Minibinder variants against a 2OG-Fe(II) oxygenase family protein

The target is a 2OG-Fe(II) oxygenase family protein from Pseudomonadota.

Target sequence: MVDEIRRRYGYAREIPTRDDSYLQYNHYRDDLRLGNSRYLQGKHEDGHLITVIKPNAPGLVLFQGDKECLVDIAKDQAIVISGSLLTELSDGEIQPTFHAVMNLTLPTARASIVYNVNVLSNIIPSFKQGRDIRMYDVANERHLEFGHAPYVVEQV

Starting binder sequence: RVRLTSEGTLEVLELTDDSLRLRASPDGIHWTYVTFPIADPDDEYEVTFTPVSPVLTTIVLRRTR

The predicted pose of the binder on its target:
């Protein structure tokens, strides 16, 4: 995915995602109701380059403006969405994909495996304007905006 | 090698050539089980357990080298 984006923009520089990317397991409890909330996880964007999601059950919704698009993928497929770091690197051309998880009645607890493709420890020129972007600072700004603790990254 | 960071109980169940099995509990009673794929069992990993909301539990696997 990252290599395909680089090719589209003619961007020769390799983006070093190996060290800052991580796996995340999300488990949504079926024995604790969050009232009558519409969403198990409300509308948000991700603060990474891209997010690869493989859910075990339906419920993922992508937003196109006000429109909710329920994701329907085969068992051997995953969904790839853009994050806010990619928006910054593309000088605003790639918008982040807002998404939510609906509170559906399911026979089993919903879970998903998520691969967060990330670059935190580098300064990377943007795709078109060549602006030097401090990925660590942009990611932490987004992380605080979402109410999470900031990433702790050693400067080496 | 596996380093654990947790707001509750987080235990390694099994490490194989290509997988890491874990369980986590915020209260020692209700357990969430996960198996992560890994590329190299000799790499250094950090696993973080975070209860994000009353319904959502997150377990993060990060390679630290």
């Amino acid at each position: 995915m990252v290599d395909e984006i680089r090719r589209r923009y003619g961007y020769a520089r390799e983006i070093p995602t190996r060290d800052d990317s991580y796996l995340q397991y999300n488990h949504y409890r079926d024995d604790l109701r969050l009232g009558n909330s519409r969403y198990l996880q409300g509308k948000h964007e991700d603060g990474h380059l891209i997010t690869v999601i493989k859910p075990n059950a339906p419920g993922l919704v992508l937003f196109q403006g006000d429109k909710e698009c329920l994701v329907d993928i085969a068992k051997d497929q995953a969904i790839v969405i853009s994050g806010s770091l990619l928006t910054e690197l593309s000088d605003g051309e790639i918008q982040p994909t807002f998404h939510a998880v609906m509170n559906l009645t399911l026979p089993t607890a919903r879970a998903s495996i998520v691969y967060n493709v990330n670059v935190l420890s580098n300064i990377i020129p943007s795709f078109k304007q060549g602006r030097d972007i401090r990925m660590y600072d942009v990611a932490n700004e987004r992380h605080l905006e979402f109410g999470h603790a900031p990433y702790v990254v050693e400067q080496v | 090698r596996v380093r654990l960071t947790s707001e509750g109980t987080l235990e390694v169940l099994e490490l194989t050539d290509d997988s890491l099995r874990l369980r986590a509990s915020p209260d020692g009673i209700h357990w969430t089980y996960v198996t992560f794929p890994i590329a190299d069992p000799d790499d250094e990993y950090e696993v973080t357990f975070t209860p994000v909301s009353p319904v959502l539990t997150t377990i993060v696997l990060r390679r630290t080298r």

All structures and binding effects described here are computed, not measured.

1. Problem: What happens when the starting binder takes V to R at position 34 in strand 4 and I to V at position 59 in strand 6? Solution: The result is a predicted loss. Neither this variant nor the starting design can be placed reliably on the target, so there are no contacts to explain the difference. The starting design remains the current lead.

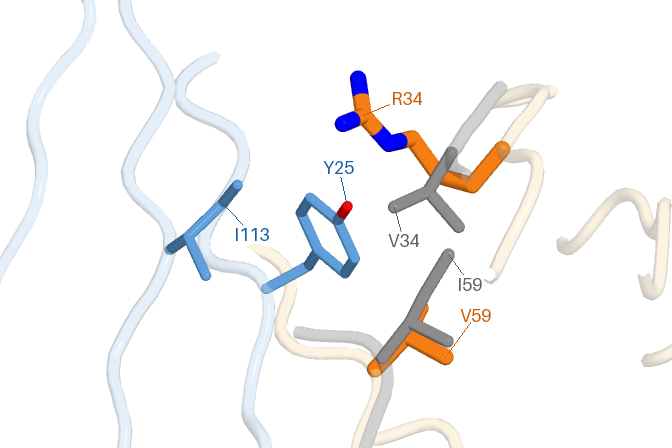
V to R at binder position 34 and I to V at 59, near target Y25 and I113, with old side chains gray, new ones orange and target residues blue. Each close-up shows one of several predicted models, with close polar atoms joined by dashes; the text counts only contacts that most of the models share.

2. Problem: How does the binder fare with V to W at loop position 55 and R to I at position 62 in strand 6? Solution: A loss is predicted, and both replacements are dropped. The binding position is still uncertain, which leaves the cause unknown.

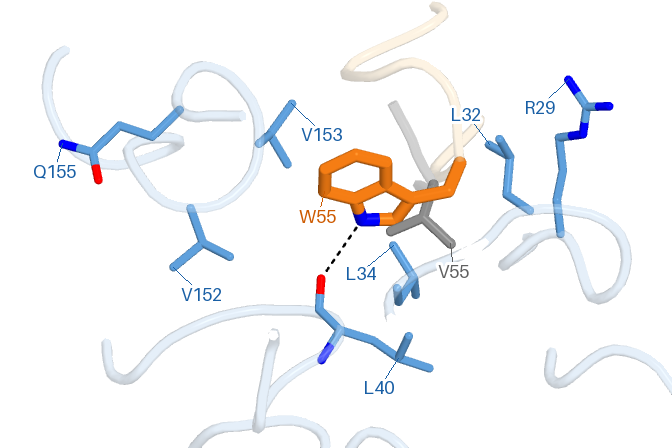
V to W at binder position 55, with target R29, L32, L34 and L40.

3. Problem: What follows from Y to S at position 33 in strand 4, with L to H at position 56 and V to Q at position 60 in strand 6? Solution: This variant brings a predicted gain and becomes the current lead. The binder now has a defined place along a target strand. Its S33 makes a backbone hydrogen bond with target Y25, H56 hydrogen-bonds to target N26 and rests against Y28, and Q60 lies against target Y22 and Q24, hydrogen-bonding to the latter. Polar side chains plausibly suit this row of amides and tyrosines, though the three replacements share the credit.

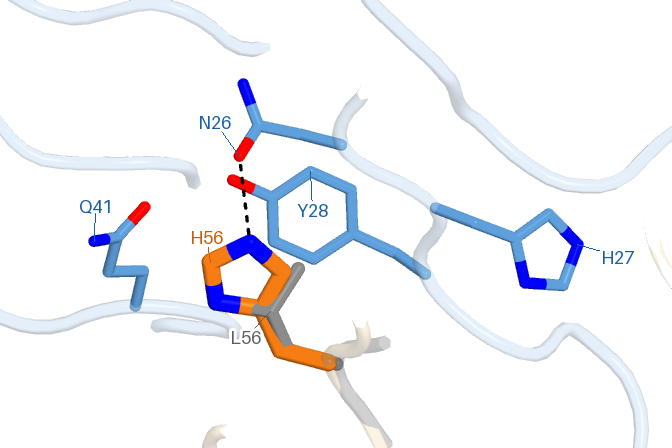
L to H at binder position 56, with target N26, H27, Y28 and Q41.

4. Problem: What is the effect of H to Y at loop position 30 and T to D at position 57 in strand 6? Solution: The pair gives a predicted gain and is carried forward. Binder H30 hydrogen-bonds to target R29 and D31, whereas Y30 bonds to target H27 and D30 and lies against H27, R29 and D31. Position 57 keeps its backbone pairing with target H27, and binder T32 gains a hydrogen bond to that histidine. The longer reach of tyrosine may help, but its contribution is not isolated.

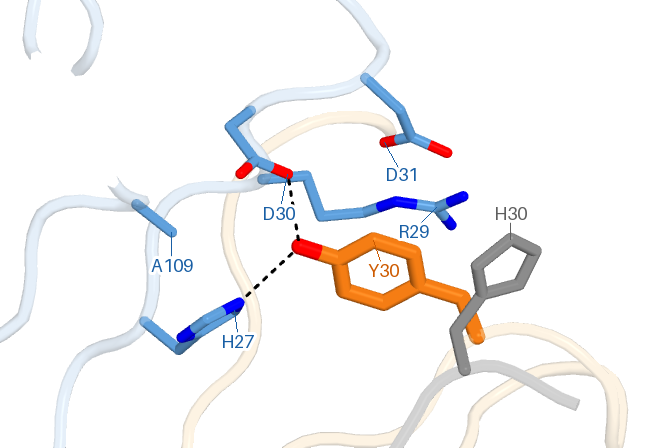
H to Y at binder position 30, with target H27, R29, D30 and D31.

5. Problem: Does P to A at loop position 41 make a difference? Solution: Predicted binding is essentially unchanged, and the current lead keeps its proline. Neither residue has lasting contact with the target, which fits a position outside the interface.

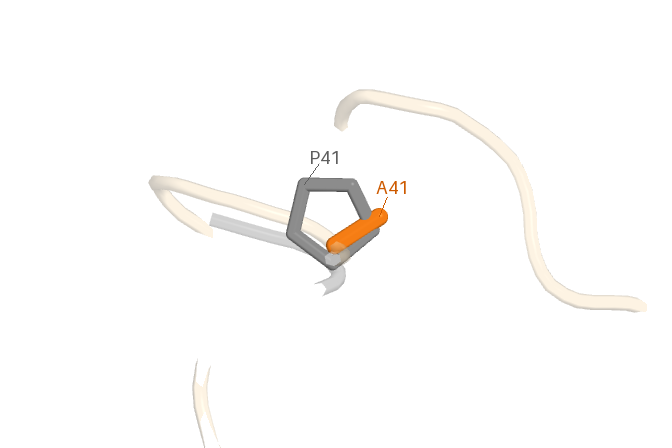
P to A at binder position 41, with no target residue near enough to draw.

6. Problem: What comes of R to L at position 62 and R to D at position 63, both in strand 6? Solution: They produce a predicted loss and are not kept. Binder L62 sits against target Y22, as the arginine does. R63 forms a salt bridge with target D19 while lying near the positive R18, but D63 engages neither. Binder Y30 also stops packing against target H27, and H56 loses its bond to target N26, so the cost may be spread along the interface.

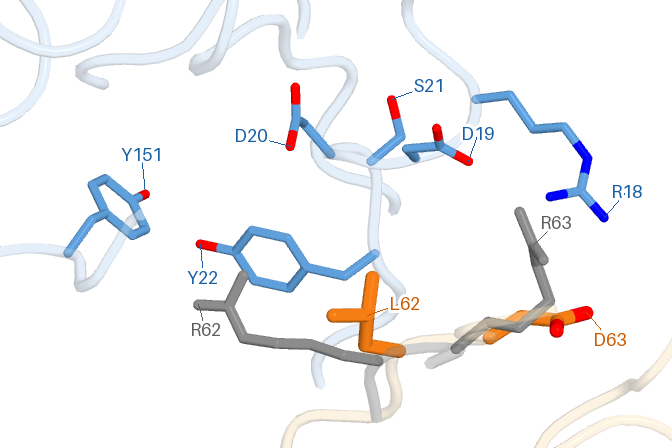
R to L at binder position 62 and R to D at 63, with target R18, D19 and Y22.

7. Problem: How does the current lead respond to P to F at position 37 in strand 4 and R to I at position 63? Solution: A large predicted loss rules this variant out. In the lead, binder P37 rests against target L23 and R63 pairs with target D19, but the variant has no dependable placement. A bulky ring may fit poorly where proline sits, or the charge may be missed; the two cannot be separated.

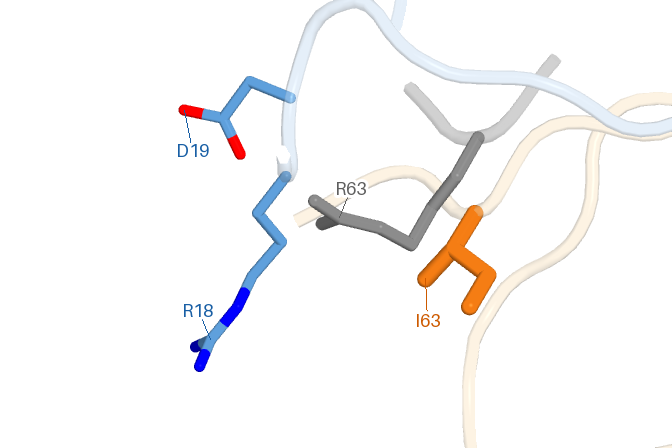
R to I at binder position 63, with target R18 and D19.

8. Problem: What if S to Y at position 33 restores the starting residue? Solution: The reversal is a predicted loss, so serine stays. The backbone hydrogen bond between binder S33 and target Y25 gives way to a glancing contact. Neighbouring T32 loses its bonds to target Y25 and H27, and new contacts at binder positions 54, 55 and 57 do not compensate. This single replacement suggests that a small residue here helps strand 4 settle against the target.

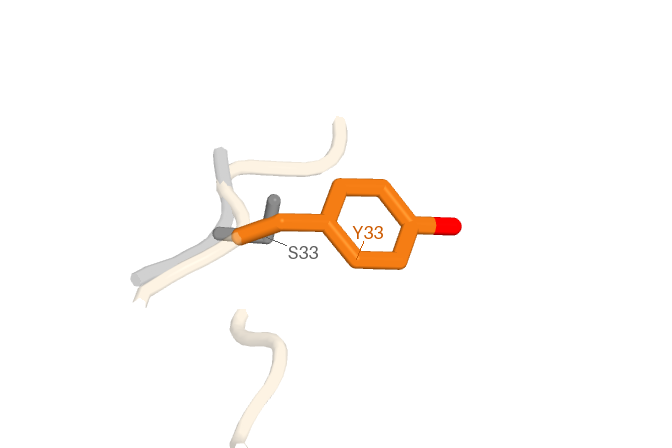
S to Y at binder position 33, with no target residue near enough to draw.

9. Problem: What do V to N at position 34 and P to F at loop position 54 do together? Solution: The outcome is a predicted loss, and neither is retained. Binder N34 still meets target Y25 and I113, but puts a polar amide on a largely hydrophobic patch that probably suits valine better. F54 reaches target L34, whereas proline only grazes target R29 and L32. Binder V55 loses its backbone bond with target R29, so disturbance of the loop could also be responsible.

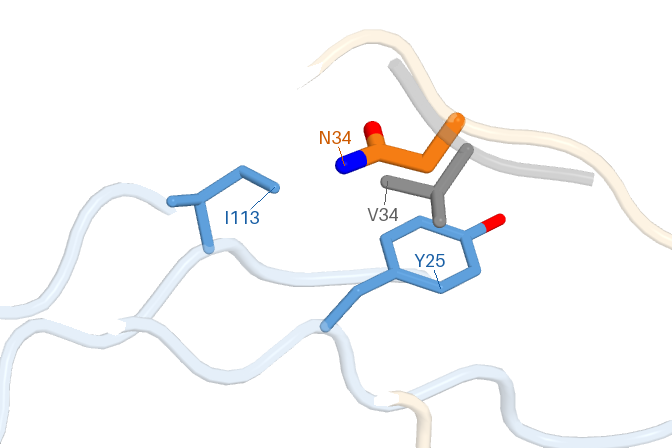
V to N at binder position 34, with target Y25 and I113.

10. Problem: How does R to Y at position 65, the end of strand 6, turn out? Solution: It leads to a predicted loss and is set aside. Binder R65 has no persistent partner, while Y65 hydrogen-bonds to target R18. Farther along, however, the bonds from binder V55 to target R29 and from H56 to target N26 disappear. The new bond at the tip seems to come at the expense of more useful ones.

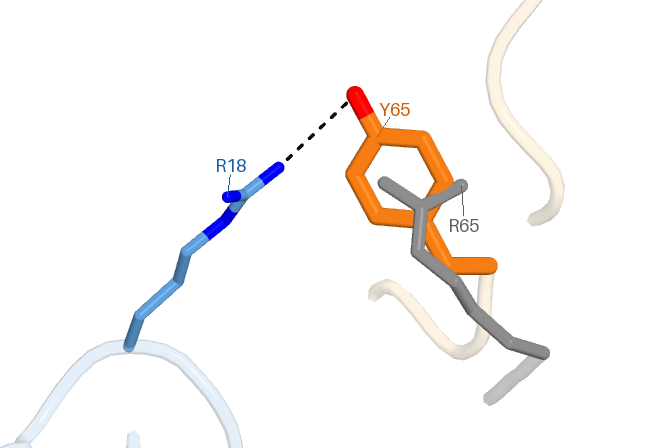
R to Y at binder position 65, with target R18.

11. Problem: What results from T to F at position 32 in strand 4 and D to T at position 57? Solution: Neither a gain nor a loss is predicted, and the current lead stands. Binder F32 lies against target Y25 and H27 but cannot make threonine's side-chain hydrogen bonds. T57 preserves the backbone pairing with target H27. A salt bridge appears between binder D27 and target R29, while S33, V34 and F36 each lose a contact, so the changes may offset one another.

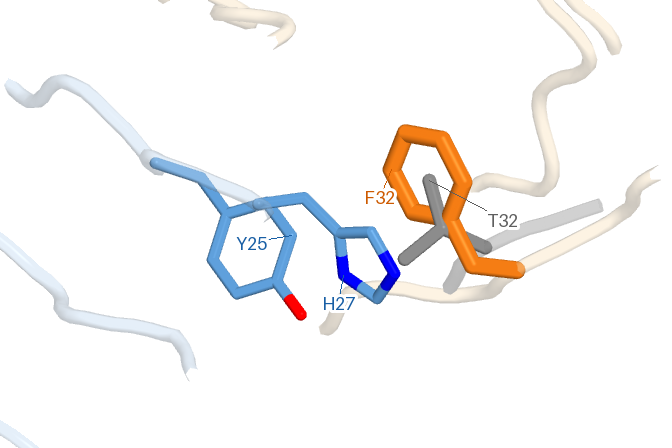
T to F at binder position 32, with target Y25 and H27.

12. Problem: How do P to A at position 37 and V to K at position 55 affect the design? Solution: A predicted loss leaves the current lead in place. Binder A37 only brushes target L23, which proline packs against. V55 lies against target R29 and pairs with its backbone, whereas K55 merely skims target Y28. Lysine may be unwelcome beside that arginine, although either replacement could account for the result.

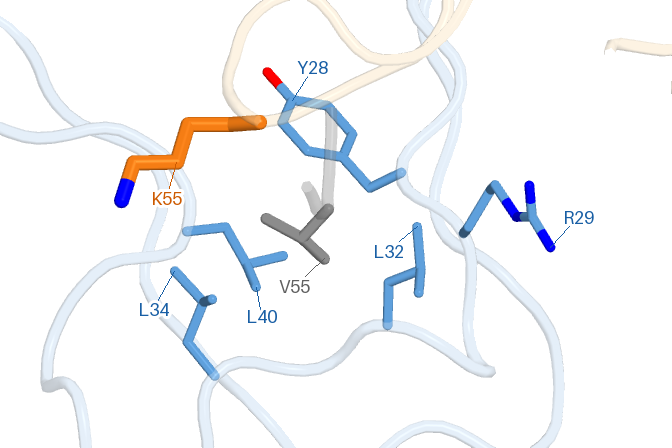
V to K at binder position 55, with target Y28, R29, L32 and L34.

13. Problem: What happens with Y to H at position 30 and H to F at position 56? Solution: Together they make a predicted loss and are discarded. Binder H30 keeps none of tyrosine's contacts with the target's H27 to D31 stretch. F56 lies against target N26, Y28 and Q41, but its ring cannot hydrogen-bond to N26 as histidine does. Binder T32 and S33 each lose a bond too, suggesting that extra packing and a new salt bridge from D57 to target R29 do not replace this polar network.

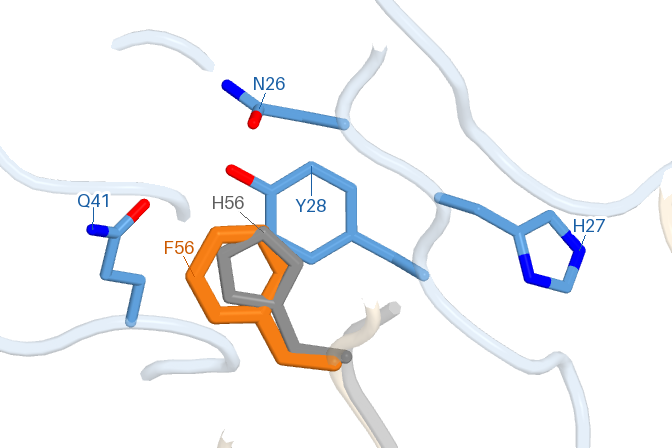
H to F at binder position 56, with target N26, H27, Y28 and Q41.

14. Problem: What does R to M at position 1, in strand 1, do? Solution: It yields a large predicted gain, and this variant becomes the current lead. Neither residue makes sustained contact with the target, and the salt bridge from binder R63 to target D19 is actually lost. The contacts do not explain the gain; an effect on the binder's own fold or charge is only a possibility.

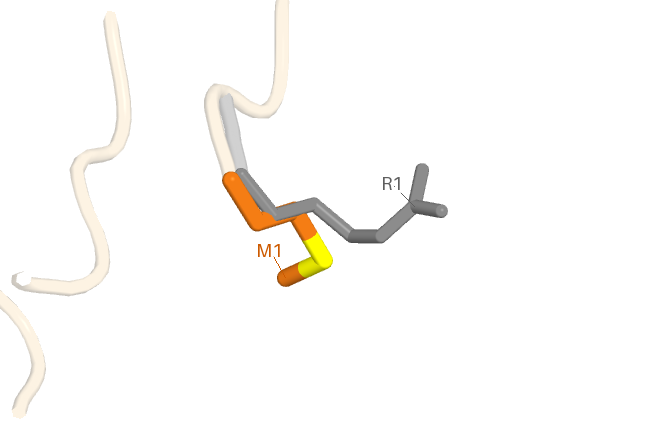
R to M at binder position 1, with no target residue near enough to draw.

15. Problem: What is the outcome of P to Y at position 37, with T to L at position 58 and L to Y at position 61 in strand 6? Solution: The three amount to a predicted loss and go no further. Binder Y37 gives up proline's contact with target L23. L58 touches target N26 as well as Q24, and Y61 retains both packing and backbone pairing with target L23. Binder V34 loses target I113 and F36 loses target Q24, so a loosened strand 4 may be the cost.

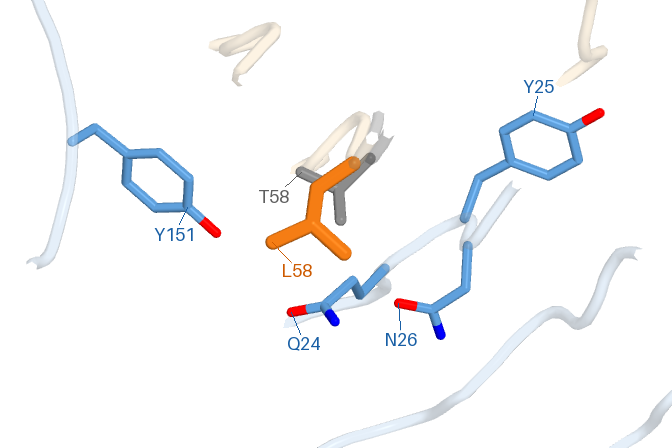
T to L at binder position 58, with target Q24, Y25 and N26.

16. Problem: How does T to F at position 32 fare alongside R to Y at position 63? Solution: The predicted loss is large, and the current lead is unchanged. In the lead, binder T32 hydrogen-bonds to target Y25 and H27, and R63 lies near target R18; the variant has no trustworthy binding position. F32 is tolerated in variant 11, which casts suspicion on Y63, but the accompanying residues differ at positions 1 and 57 too.

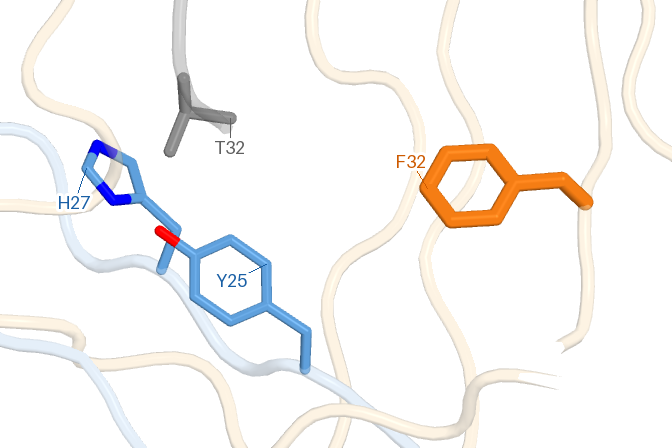
T to F at binder position 32, laid onto the current lead's pose, with target Y25 and H27.

17. Problem: What comes of F to M at position 36 in strand 4 and R to W at position 63? Solution: This pair shows a predicted loss and is not adopted. Binder F36 spans target L23, Q24 and Y25, whereas M36 reaches only L23 and Y25. W63 lies against target R18 and removes a meeting of like charges. That apparent benefit may be outweighed by the loss of the broad ring at 36, though neither effect is isolated.

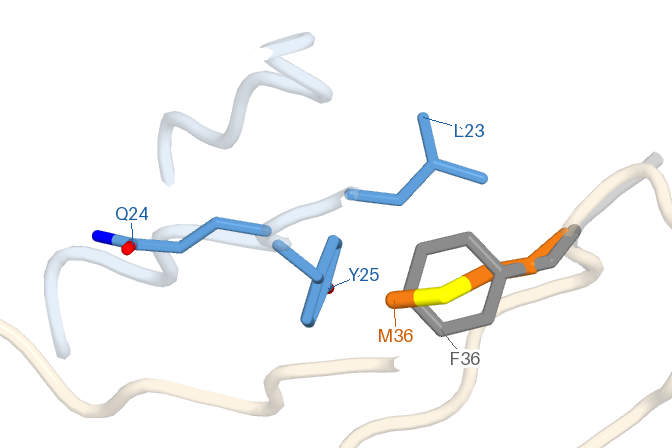
F to M at binder position 36, with target L23, Q24 and Y25.

18. Problem: What about F to N at position 36 on its own? Solution: A large loss is predicted, so phenylalanine stays. With a small amide in place of the ring that covers target L23, Q24 and Y25, the binder can no longer be positioned with confidence. This points to F36 as a hydrophobic anchor, consistent with the milder loss in the variant carrying methionine.

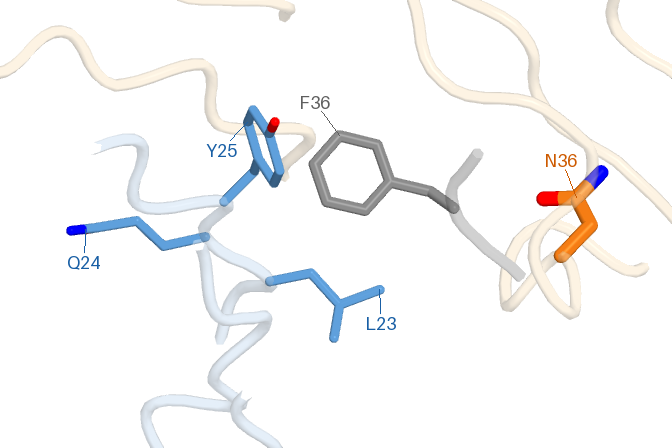
F to N at binder position 36, laid onto the current lead's pose, with target L23, Q24 and Y25.

19. Problem: What follows from P to I at position 54 and T to V at position 58? Solution: The variant makes a predicted gain and becomes the current lead. Binder P54 only grazes target R29 and L32, while I54 finds a hydrophobic partner in target V153. V58, similar in shape to threonine, keeps the contact with target Q24. The salt bridge from binder R63 to target D19 returns, although Y30 stops packing against target H27. The new hydrophobic contact is a plausible contributor, but the replacements are not tested separately.

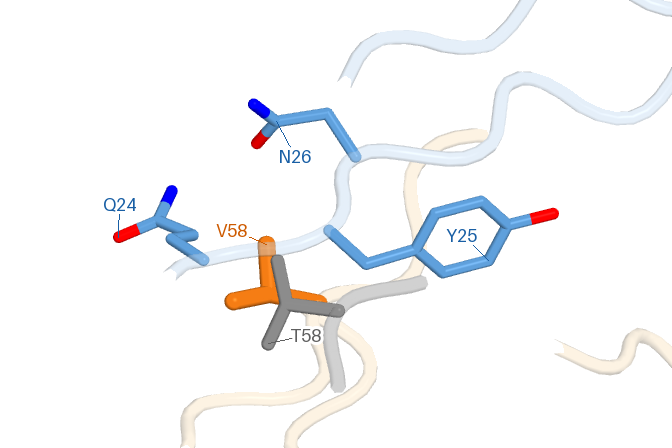
T to V at binder position 58, with target Q24, Y25 and N26.

Variant 19 is the best design overall, with a large predicted gain over the start and a confidently modelled interface. It carries M1, Y30, S33, I54, H56, D57, V58 and Q60.

Final binder sequence: MVRLTSEGTLEVLELTDDSLRLRASPDGIYWTSVTFPIADPDDEYEVTFTPVSIVHDVIQLRRTR

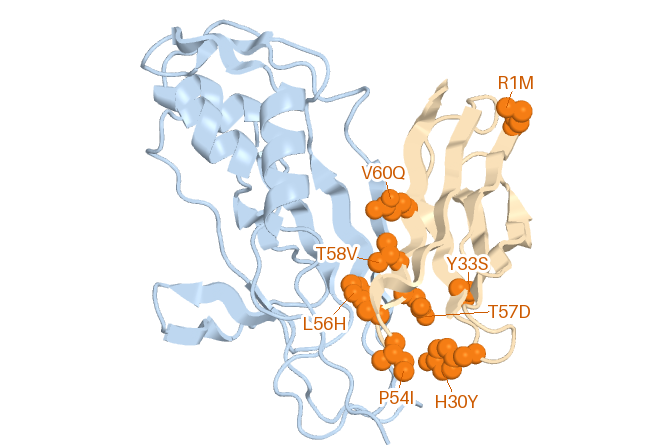
The whole final complex, with the target pale blue, the binder pale orange and side chains that differ from the start as orange spheres.

The predictions favor a binder that pairs edge to edge with the target strand running from Y22 to Y28. Binder positions 55, 57, 59 and 61 make backbone hydrogen bonds with target R29, H27, Y25 and L23, respectively. Between them, the favored side chains are a hydrogen-bonding histidine at 56 for target N26, a compact valine at 58 beside target Q24, and glutamine at 60 for target Y22 and Q24.

On binder strand 4, the clearest predicted preferences are a large hydrophobic ring at 36, over target L23 to Y25, and a small serine at 33. Evidence from combined replacements also favors valine at 34 against target Y25 and I113, and proline at 37 against target L23. Around this core, binder Y30 and T32 hydrogen-bond to target H27, D27 pairs with target R29, and I54 meets target V153. Methionine is favored over arginine at binder position 1 for reasons the contacts do not reveal.

The predictions argue against a small polar residue at binder position 36, tyrosine at 33, and added contacts that displace the central hydrogen bonds. They also favor keeping binder R63 near target D19: every variant replacing it is a predicted loss, although each carries another replacement as well.